User: An arginine on a short helix, flanked by hydrophobic side chains, marks this site on a DksA/TraR C4-type zinc finger domain-containing protein from Chloroflexota. How does my minibinder meet it?

Target: MPKNYTELRQILQAKEQNLSHQLESIESRVLEEGVGYSNHMADAGSEVFEQGRNVGLRRQLTRSYEDVQRASKKFDDGTYGICESCGGIINTPRLEVLPAARYCITCATRLESRR

Starting binder: SLEKNADAAVYAQMAIEEMEKGASPKEAKRMVKMLKFEAKGVDKPVRKYIRAIIKLIKAYGKTKDPKKAKKLVKKMEKALEKAIKEAKKLLALQ

Here is the predicted structure of the unmutated complex.
Amino acid sequence: MPKNYTELRQILQAKEQNLSHQLESIESRVLEEGVGYSNHMADAGSEVFEQGRNVGLRRQLTRSYEDVQRASKKFDDGTYGICESCGGIINTPRLEVLPAARYCITCATRLESRR
Amino acid sequence: SLEKNADAAVYAQMAIEEMEKGASPKEAKRMVKMLKFEAKGVDKPVRKYIRAIIKLIKAYGKTKDPKKAKKLVKKMEKALEKAIKEAKKLLALQ
Repeated sequence: MPKNYTELRQILQAKEQNLSHQLESIESRVLEEGVGYSNHMADAGSEVFEQGRNVGLRRQLTRSYEDVQRASKKFDDGTYGICESCGGIINTPRLEVLPAARYCITCATRLESRR
Repeated sequence: SLEKNADAAVYAQMAIEEMEKGASPKEAKRMVKMLKFEAKGVDKPVRKYIRAIIKLIKAYGKTKDPKKAKKLVKKMEKALEKAIKEAKKLLALQ
């Protein structure tokens, strides 16, 4: 395993733990706000707005968490740094900036264009 | 954005590799145009060093001295390292 990949693995592990903690925090807020809607004098407009923001944040964090987990597992499988589309090696500068990248720059651009 | 920073770093590395192999003045001009386009989408701390690389590629395209060209390529490599370092700092803030 290249030296840079060891550092990238550590970065991904730290990011995974951080995202896990953020998701636990947002889940507690969502549960508390849901439970309180029938029992409490709540500003209904403020609670609805806040809950909508928390749901959107949770969705974004969940997606990021899954990407980090997928990348971290690749170190166990020996496939880290391999493009999921073409099987080529992902550019080293791309991995340094985007450690959870799934695709090389060519494939990432192509897949983006198809959308 | 982080994706645009990564794109610029990859294209800068490709350009530097072509300079190392002995790019023509015409190829150097093409790389300048490409990196100018990529620089538009990157964050300011990264853009600073991408612009430094552009300046060095322009100088590369004007020189006929192989010794000066090799020195310019090494300066390009150092600027790319700094661009990546800045992009890593921005990643850590996310």

Expert: The structures and outcomes here are all predictions, with no binding measurements behind them. That arginine, target Arg94, pairs with Glu3 and Asp7 on binder helix 1. Binder helix 4 lies against target Pro93, Glu96, Val97 and Pro99.

User: On helix 1, Leu2 grazes target Val97 and Leu98, and Gln13 rests on Pro93. Would Leu2 to Ile, Glu3 to Val, Asp7 to Glu and Gln13 to Trp help or hurt?

Expert: Hurt, by prediction. No reliable binding arrangement emerges, perhaps because both partners of target Arg94 change together.

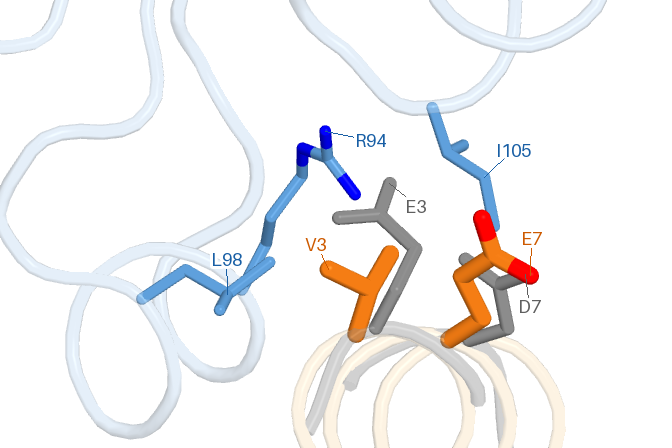
Asp7 to Glu and Glu3 to Val are overlaid on the parent pose, old side chains gray and new orange, with target Arg94, Leu98 and Ile105 blue. Here and below, any dashes link polar atoms that lie close in one sampled model; the text follows the consensus of the predictions, so the two can differ.

User: Asp7 and Val10 both touch target Arg94 and Ile105, and Val10 also meets Asn91 and Pro93. My colleague expects weaker binding from Asp7 to Asn with Val10 to Ala. Do you?

Expert: No, predicted binding is stronger, and this becomes the parent sequence. Asn7 hydrogen-bonds to target Arg94, Ala10 contacts Asn91 and Ile105, and binder Tyr11 gains a hydrogen bond to target Thr109, although Glu3 and Lys88 each lose a salt bridge. The smaller alanine may let the helix settle better.

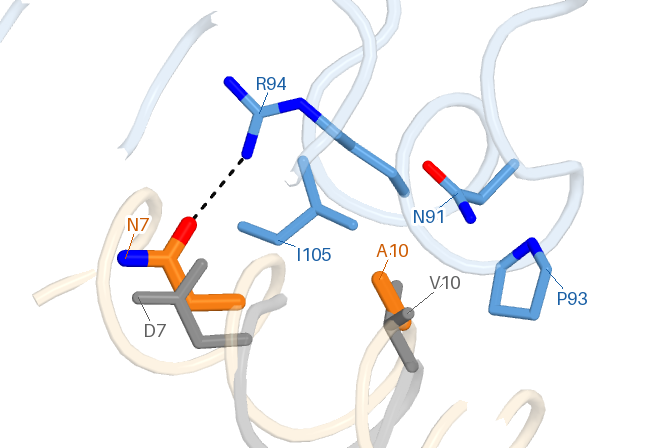
Val10 to Ala and Asp7 to Asn face target Asn91, Pro93, Arg94 and Ile105.

User: Ala6 nestles among target Arg94, Val97 and Leu98, while Ala9 skims Pro93. Would Ala6 to Asn with Ala9 to Arg improve our hit?

Expert: No, a large predicted setback, with no dependable pose. The space around Ala6 may be too tight for asparagine.

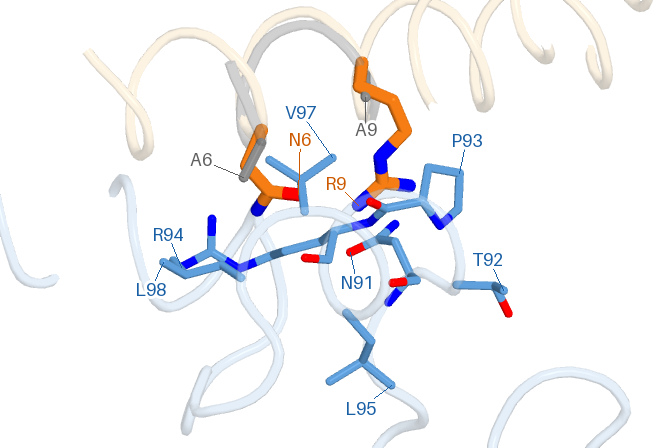
Ala6 to Asn and Ala9 to Arg are overlaid on the parent pose near target Pro93, Arg94, Val97 and Leu98.

User: Binder Leu91, on helix 4, rests on target Pro99. Should Ala9 to Lys with Leu91 to Ile go into affinity maturation?

Expert: No, the pair is predicted to undermine binding severely, leaving placement uncertain. Either a long, charged residue beside target Pro93 or altered branching against Pro99 could be responsible.

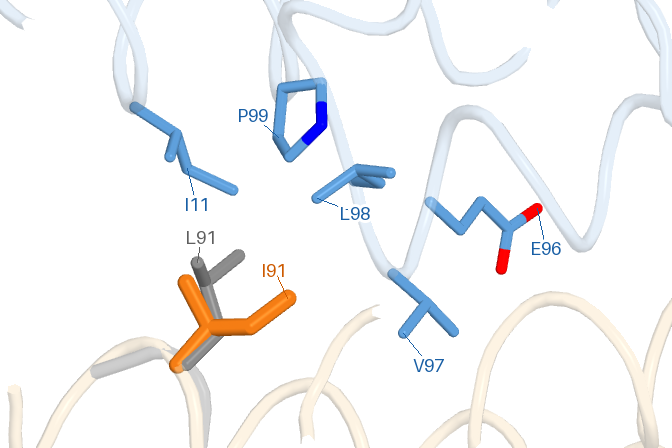
Leu91 to Ile is overlaid on the parent pose near target Val97 and Pro99.

User: Lys4 has no lasting contact, and Gln13 meets target Pro93. Would Lys4 to Arg with Gln13 to Tyr help or hurt?

Expert: Help, in the model, so both enter the parent sequence. Arg4 forms a salt bridge with target Glu112, Tyr13 covers Asn91 and Pro93, and Ala10 gains a backbone hydrogen bond with Asn91. Arginine's reach and the ring's fit against proline may both contribute.

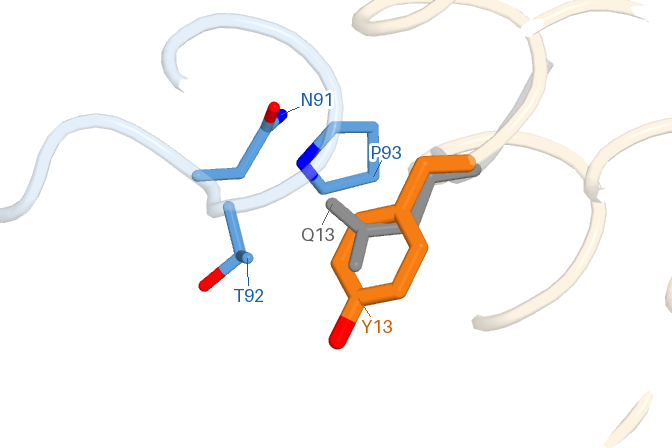
Gln13 to Tyr appears beside target Asn91, Thr92 and Pro93.

User: Glu3 now only brushes target Arg94 and Leu98. Does Glu3 to Ala with Leu91 to Lys weaken binding, as my colleague thinks?

Expert: Yes, predicted binding is far poorer, with no settled pose. Lysine probably suits target Pro99 less than hydrophobic leucine does, though neither edit is isolated.

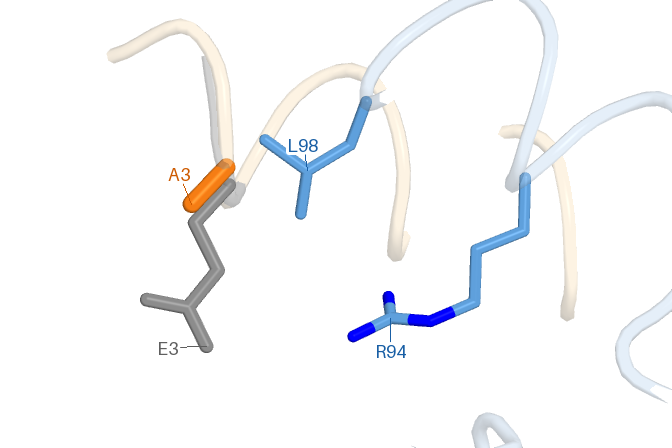
Glu3 to Ala is overlaid on the parent pose near target Arg94 and Leu98.

User: Ala87, on helix 4, shares target Val97 with Ala6. Would a variant with Arg4 to Lys, Ala6 to Leu, Tyr13 to His and Ala87 to Ser improve our hit?

Expert: No, a major predicted setback, without a trustworthy complex. Leucine may crowd target Val97 and Leu98, while lysine may miss Glu112.

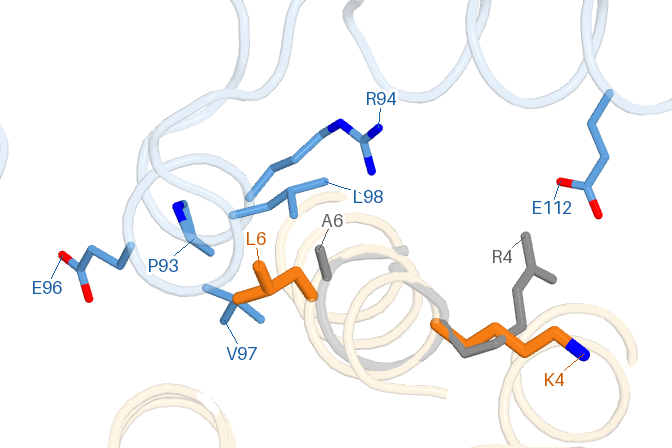
Ala6 to Leu and Arg4 to Lys are overlaid on the parent pose near target Val97, Leu98 and Glu112.

User: Lys88 pairs with target Glu7 and leans on Glu96, while Leu2 grazes Val97. Should Leu2 to Gln with Lys88 to Val go into maturation?

Expert: Optional; predicted binding is about the same, and the parent sequence stays. Val88 loses the salt bridge, while Gln2 hydrogen-bonds to the backbone of target Val97. These may offset each other.

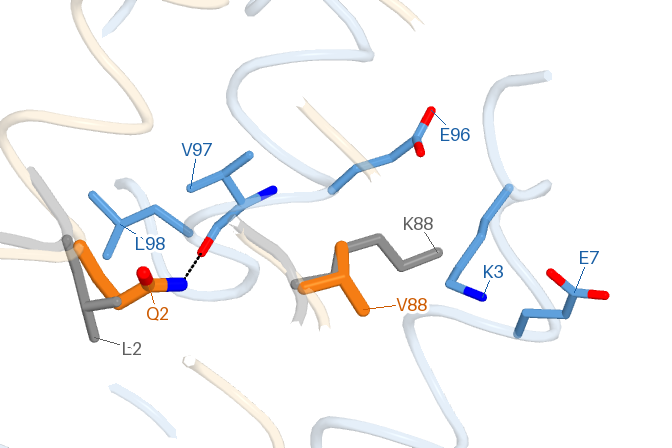
Lys88 to Val and Leu2 to Gln appear with target Glu7, Glu96 and Val97.

User: Ile84, on helix 4, lies against target Pro93 and Glu96. Would Glu3 to Met, Arg4 to His, Ile84 to Ser and Ala87 to Phe help or hurt?

Expert: Hurt greatly, by prediction, and no clear docking remains. Serine may remove useful packing, while phenylalanine may crowd target Val97.

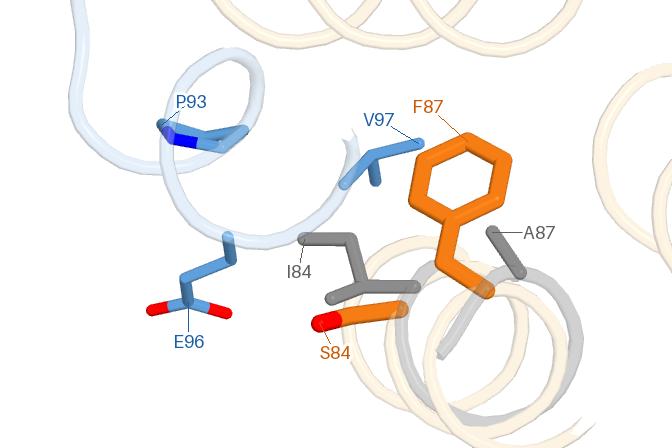
Ile84 to Ser and Ala87 to Phe are overlaid on the parent pose near target Pro93, Glu96 and Val97.

User: Ala10 and Tyr13 both meet target Asn91, and the binder's terminal Gln94 brushes Lys15. My colleague expects poorer binding from Ala10 to Pro, Tyr13 to Leu, Leu91 to Met and Gln94 to Asp. Your opinion?

Expert: Yes, far poorer in the model, with no credible pose. Proline lacks a backbone amide hydrogen and plausibly distorts helix 1.

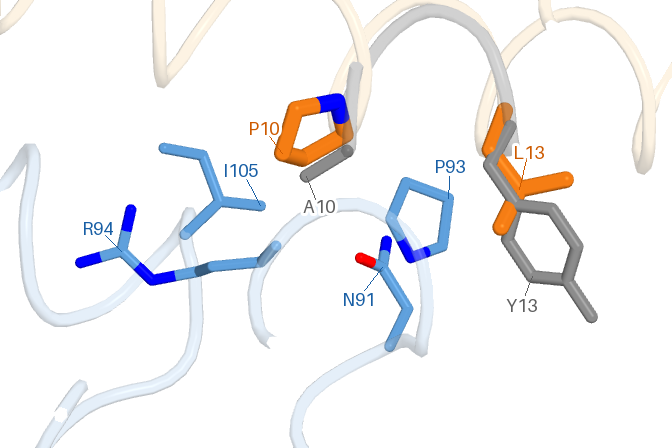
Ala10 to Pro and Tyr13 to Leu appear with target Asn91, Pro93, Arg94 and Ile105.

User: Asn7 contacts target Arg94 and Ile105. Would switching to Leu2 to Phe, Ala6 to Val, Asn7 to Lys and Tyr13 to Asn be an improvement?

Expert: No, a large computed setback, with the binder's position unresolved. Lysine may repel target Arg94, and valine may fit poorly at position 6.

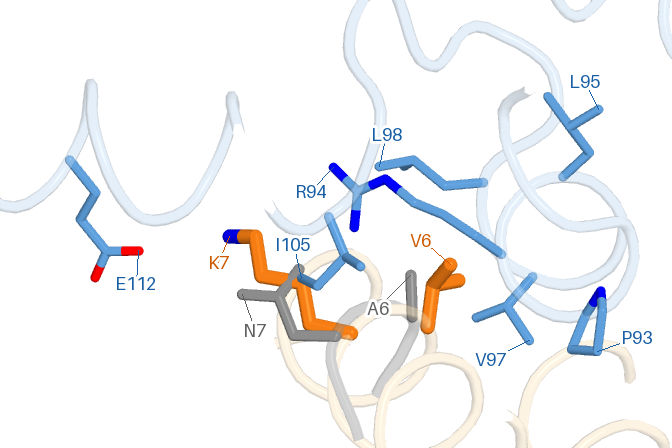
Asn7 to Lys and Ala6 to Val are overlaid on the parent pose near target Arg94, Val97 and Ile105.

User: Ala10 sits against target Arg94 and Ile105, and Arg4 pairs with Glu112. Should Arg4 to Asn with Ala10 to Ile go into maturation?

Expert: No, expected binding falls sharply, and no pose is convincing. Isoleucine may be too bulky, consistent with the earlier gain when Val10 shrank, but losing arginine's charge could also matter.

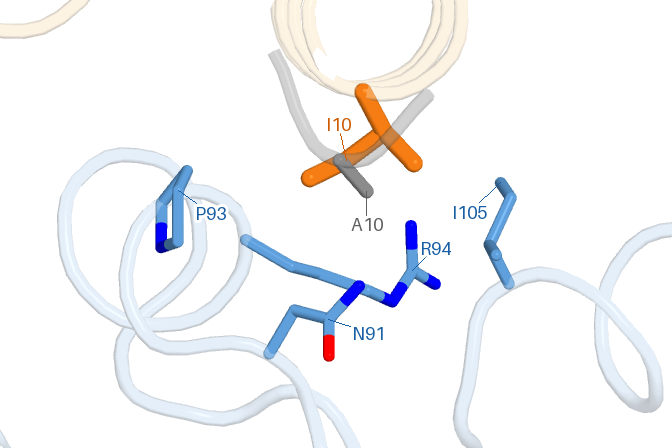
Ala10 to Ile appears with target Asn91, Pro93, Arg94 and Ile105.

User: Ala9 now rests on target Pro93, and Tyr11 meets Ile105 and Thr109. Would Ala9 to Ile, Tyr11 to Trp, Ile84 to Phe and Leu91 to Ser help or hurt?

Expert: Hurt badly, by prediction. Trp11 and Phe84 touch more of the target, and Ser91 hydrogen-bonds to its Val97 backbone. However, Ala10 loses its bond with target Asn91, and Lys88 leaves Glu7 and Glu96. Added bulk may shift the binder, and serine gives up the Pro99 contact.

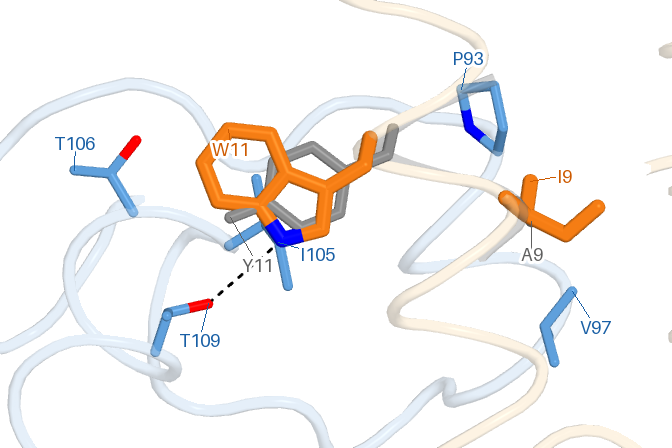
Tyr11 to Trp and Ala9 to Ile appear with target Pro93, Ile105, Thr106 and Thr109.

User: Met14 skims target Asn91 and Ile105, while binder Glu18 and Glu81 make no stable contact. Is my colleague right that Met14 to Gln, Glu18 to Leu, Glu81 to Asp and Lys88 to Arg weaken binding?

Expert: No, modelled binding is stronger, and all four join the parent sequence. Arg88 bridges both target Glu7 and Glu96, Ile84 gains Val97, and Gln14 stays peripheral. Arginine's broad charged group is the likeliest explanation, though it is not tested alone.

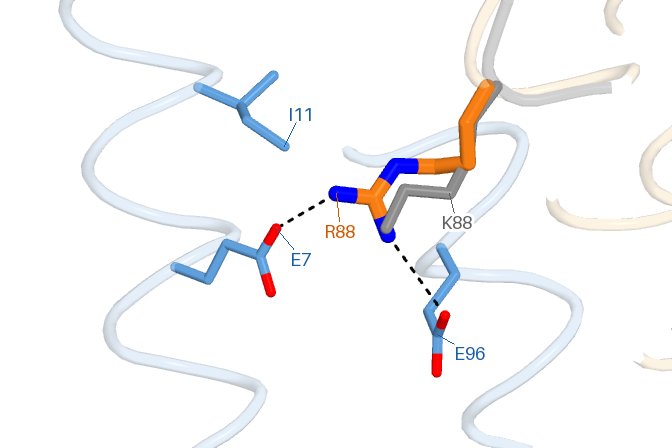
Lys88 to Arg appears with target Glu7, Ile11 and Glu96.

User: Glu3 remains marginal, and Arg4 still pairs with target Glu112. Would Glu3 to Gln with Arg4 to Leu improve our hit?

Expert: No, a predicted setback. Gln3 hydrogen-bonds to target Glu112, but Leu4 finds no partner. The neutral bond apparently cannot replace the salt bridge.

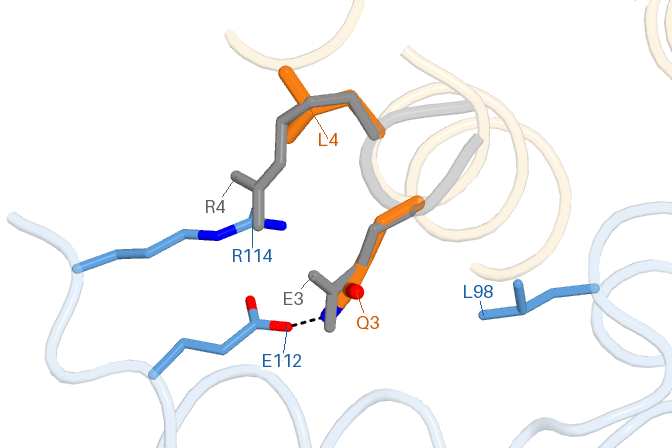
Glu3 to Gln and Arg4 to Leu appear with target Leu98, Glu112 and Arg114.

User: Phe37, on helix 2, has no regular target contact, and Leu91 still meets target Pro99. Should Arg4 to Glu, Gln14 to Ser, Phe37 to Leu and Leu91 to Tyr go into maturation?

Expert: No, they are predicted to undermine binding. Tyr91 spreads across target Ile11, Lys15, Leu98 and Pro99, and binder Glu3 and Asn7 gain polar contacts. Losing the salt bridges to target Glu112 and Glu96 may outweigh those gains.

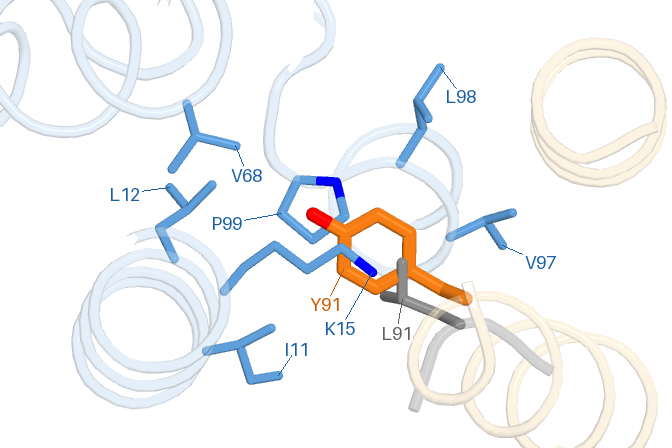
Leu91 to Tyr appears with target Ile11, Lys15, Leu98 and Pro99.

User: Which design is best overall?

Expert: The one carrying Lys4 to Arg, Asp7 to Asn, Val10 to Ala, Gln13 to Tyr, Met14 to Gln, Glu18 to Leu, Glu81 to Asp and Lys88 to Arg. It is predicted to be far better than the start, with a confidently modelled interface.

Final binder: SLERNANAAAYAYQAIELMEKGASPKEAKRMVKMLKFEAKGVDKPVRKYIRAIIKLIKAYGKTKDPKKAKKLVKKMEKALDKAIKEARKLLALQ

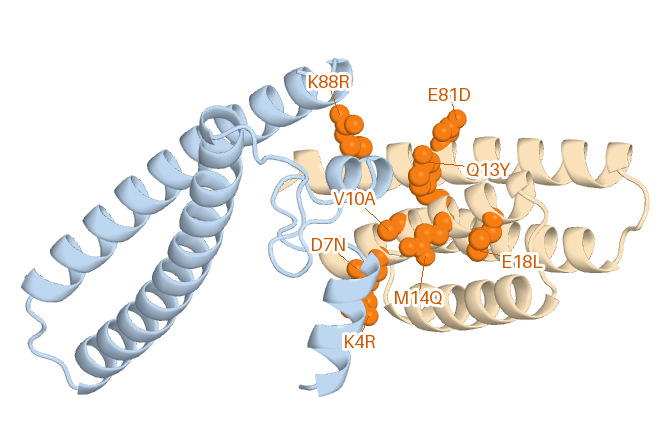
The final complex shows the target pale blue and the binder pale orange, with side chains changed from the start as orange spheres.

User: What does this target want from a binder?

Expert: Edits come in groups, so individual roles are inferred. On binder helix 1, the predictions favor small Ala6, Ala9 and Ala10 against the surface around target Arg94, with Asn7 hydrogen-bonding to that arginine. They favor aromatic Tyr11 on target Ile105 and Thr109, and Tyr13 on Asn91 and Pro93. On helix 4, hydrophobic Ile84, Ala87 and Leu91 cover target Pro93, Val97 and Pro99. Arginines suit the acidic edges, with Arg4 reaching target Glu112 and Arg88 reaching Glu7 and Glu96.

The predictions disfavor variants that enlarge those alanines, put proline in helix 1, place lysine beside target Arg94, or replace Arg4 or Leu91, even when new contacts form.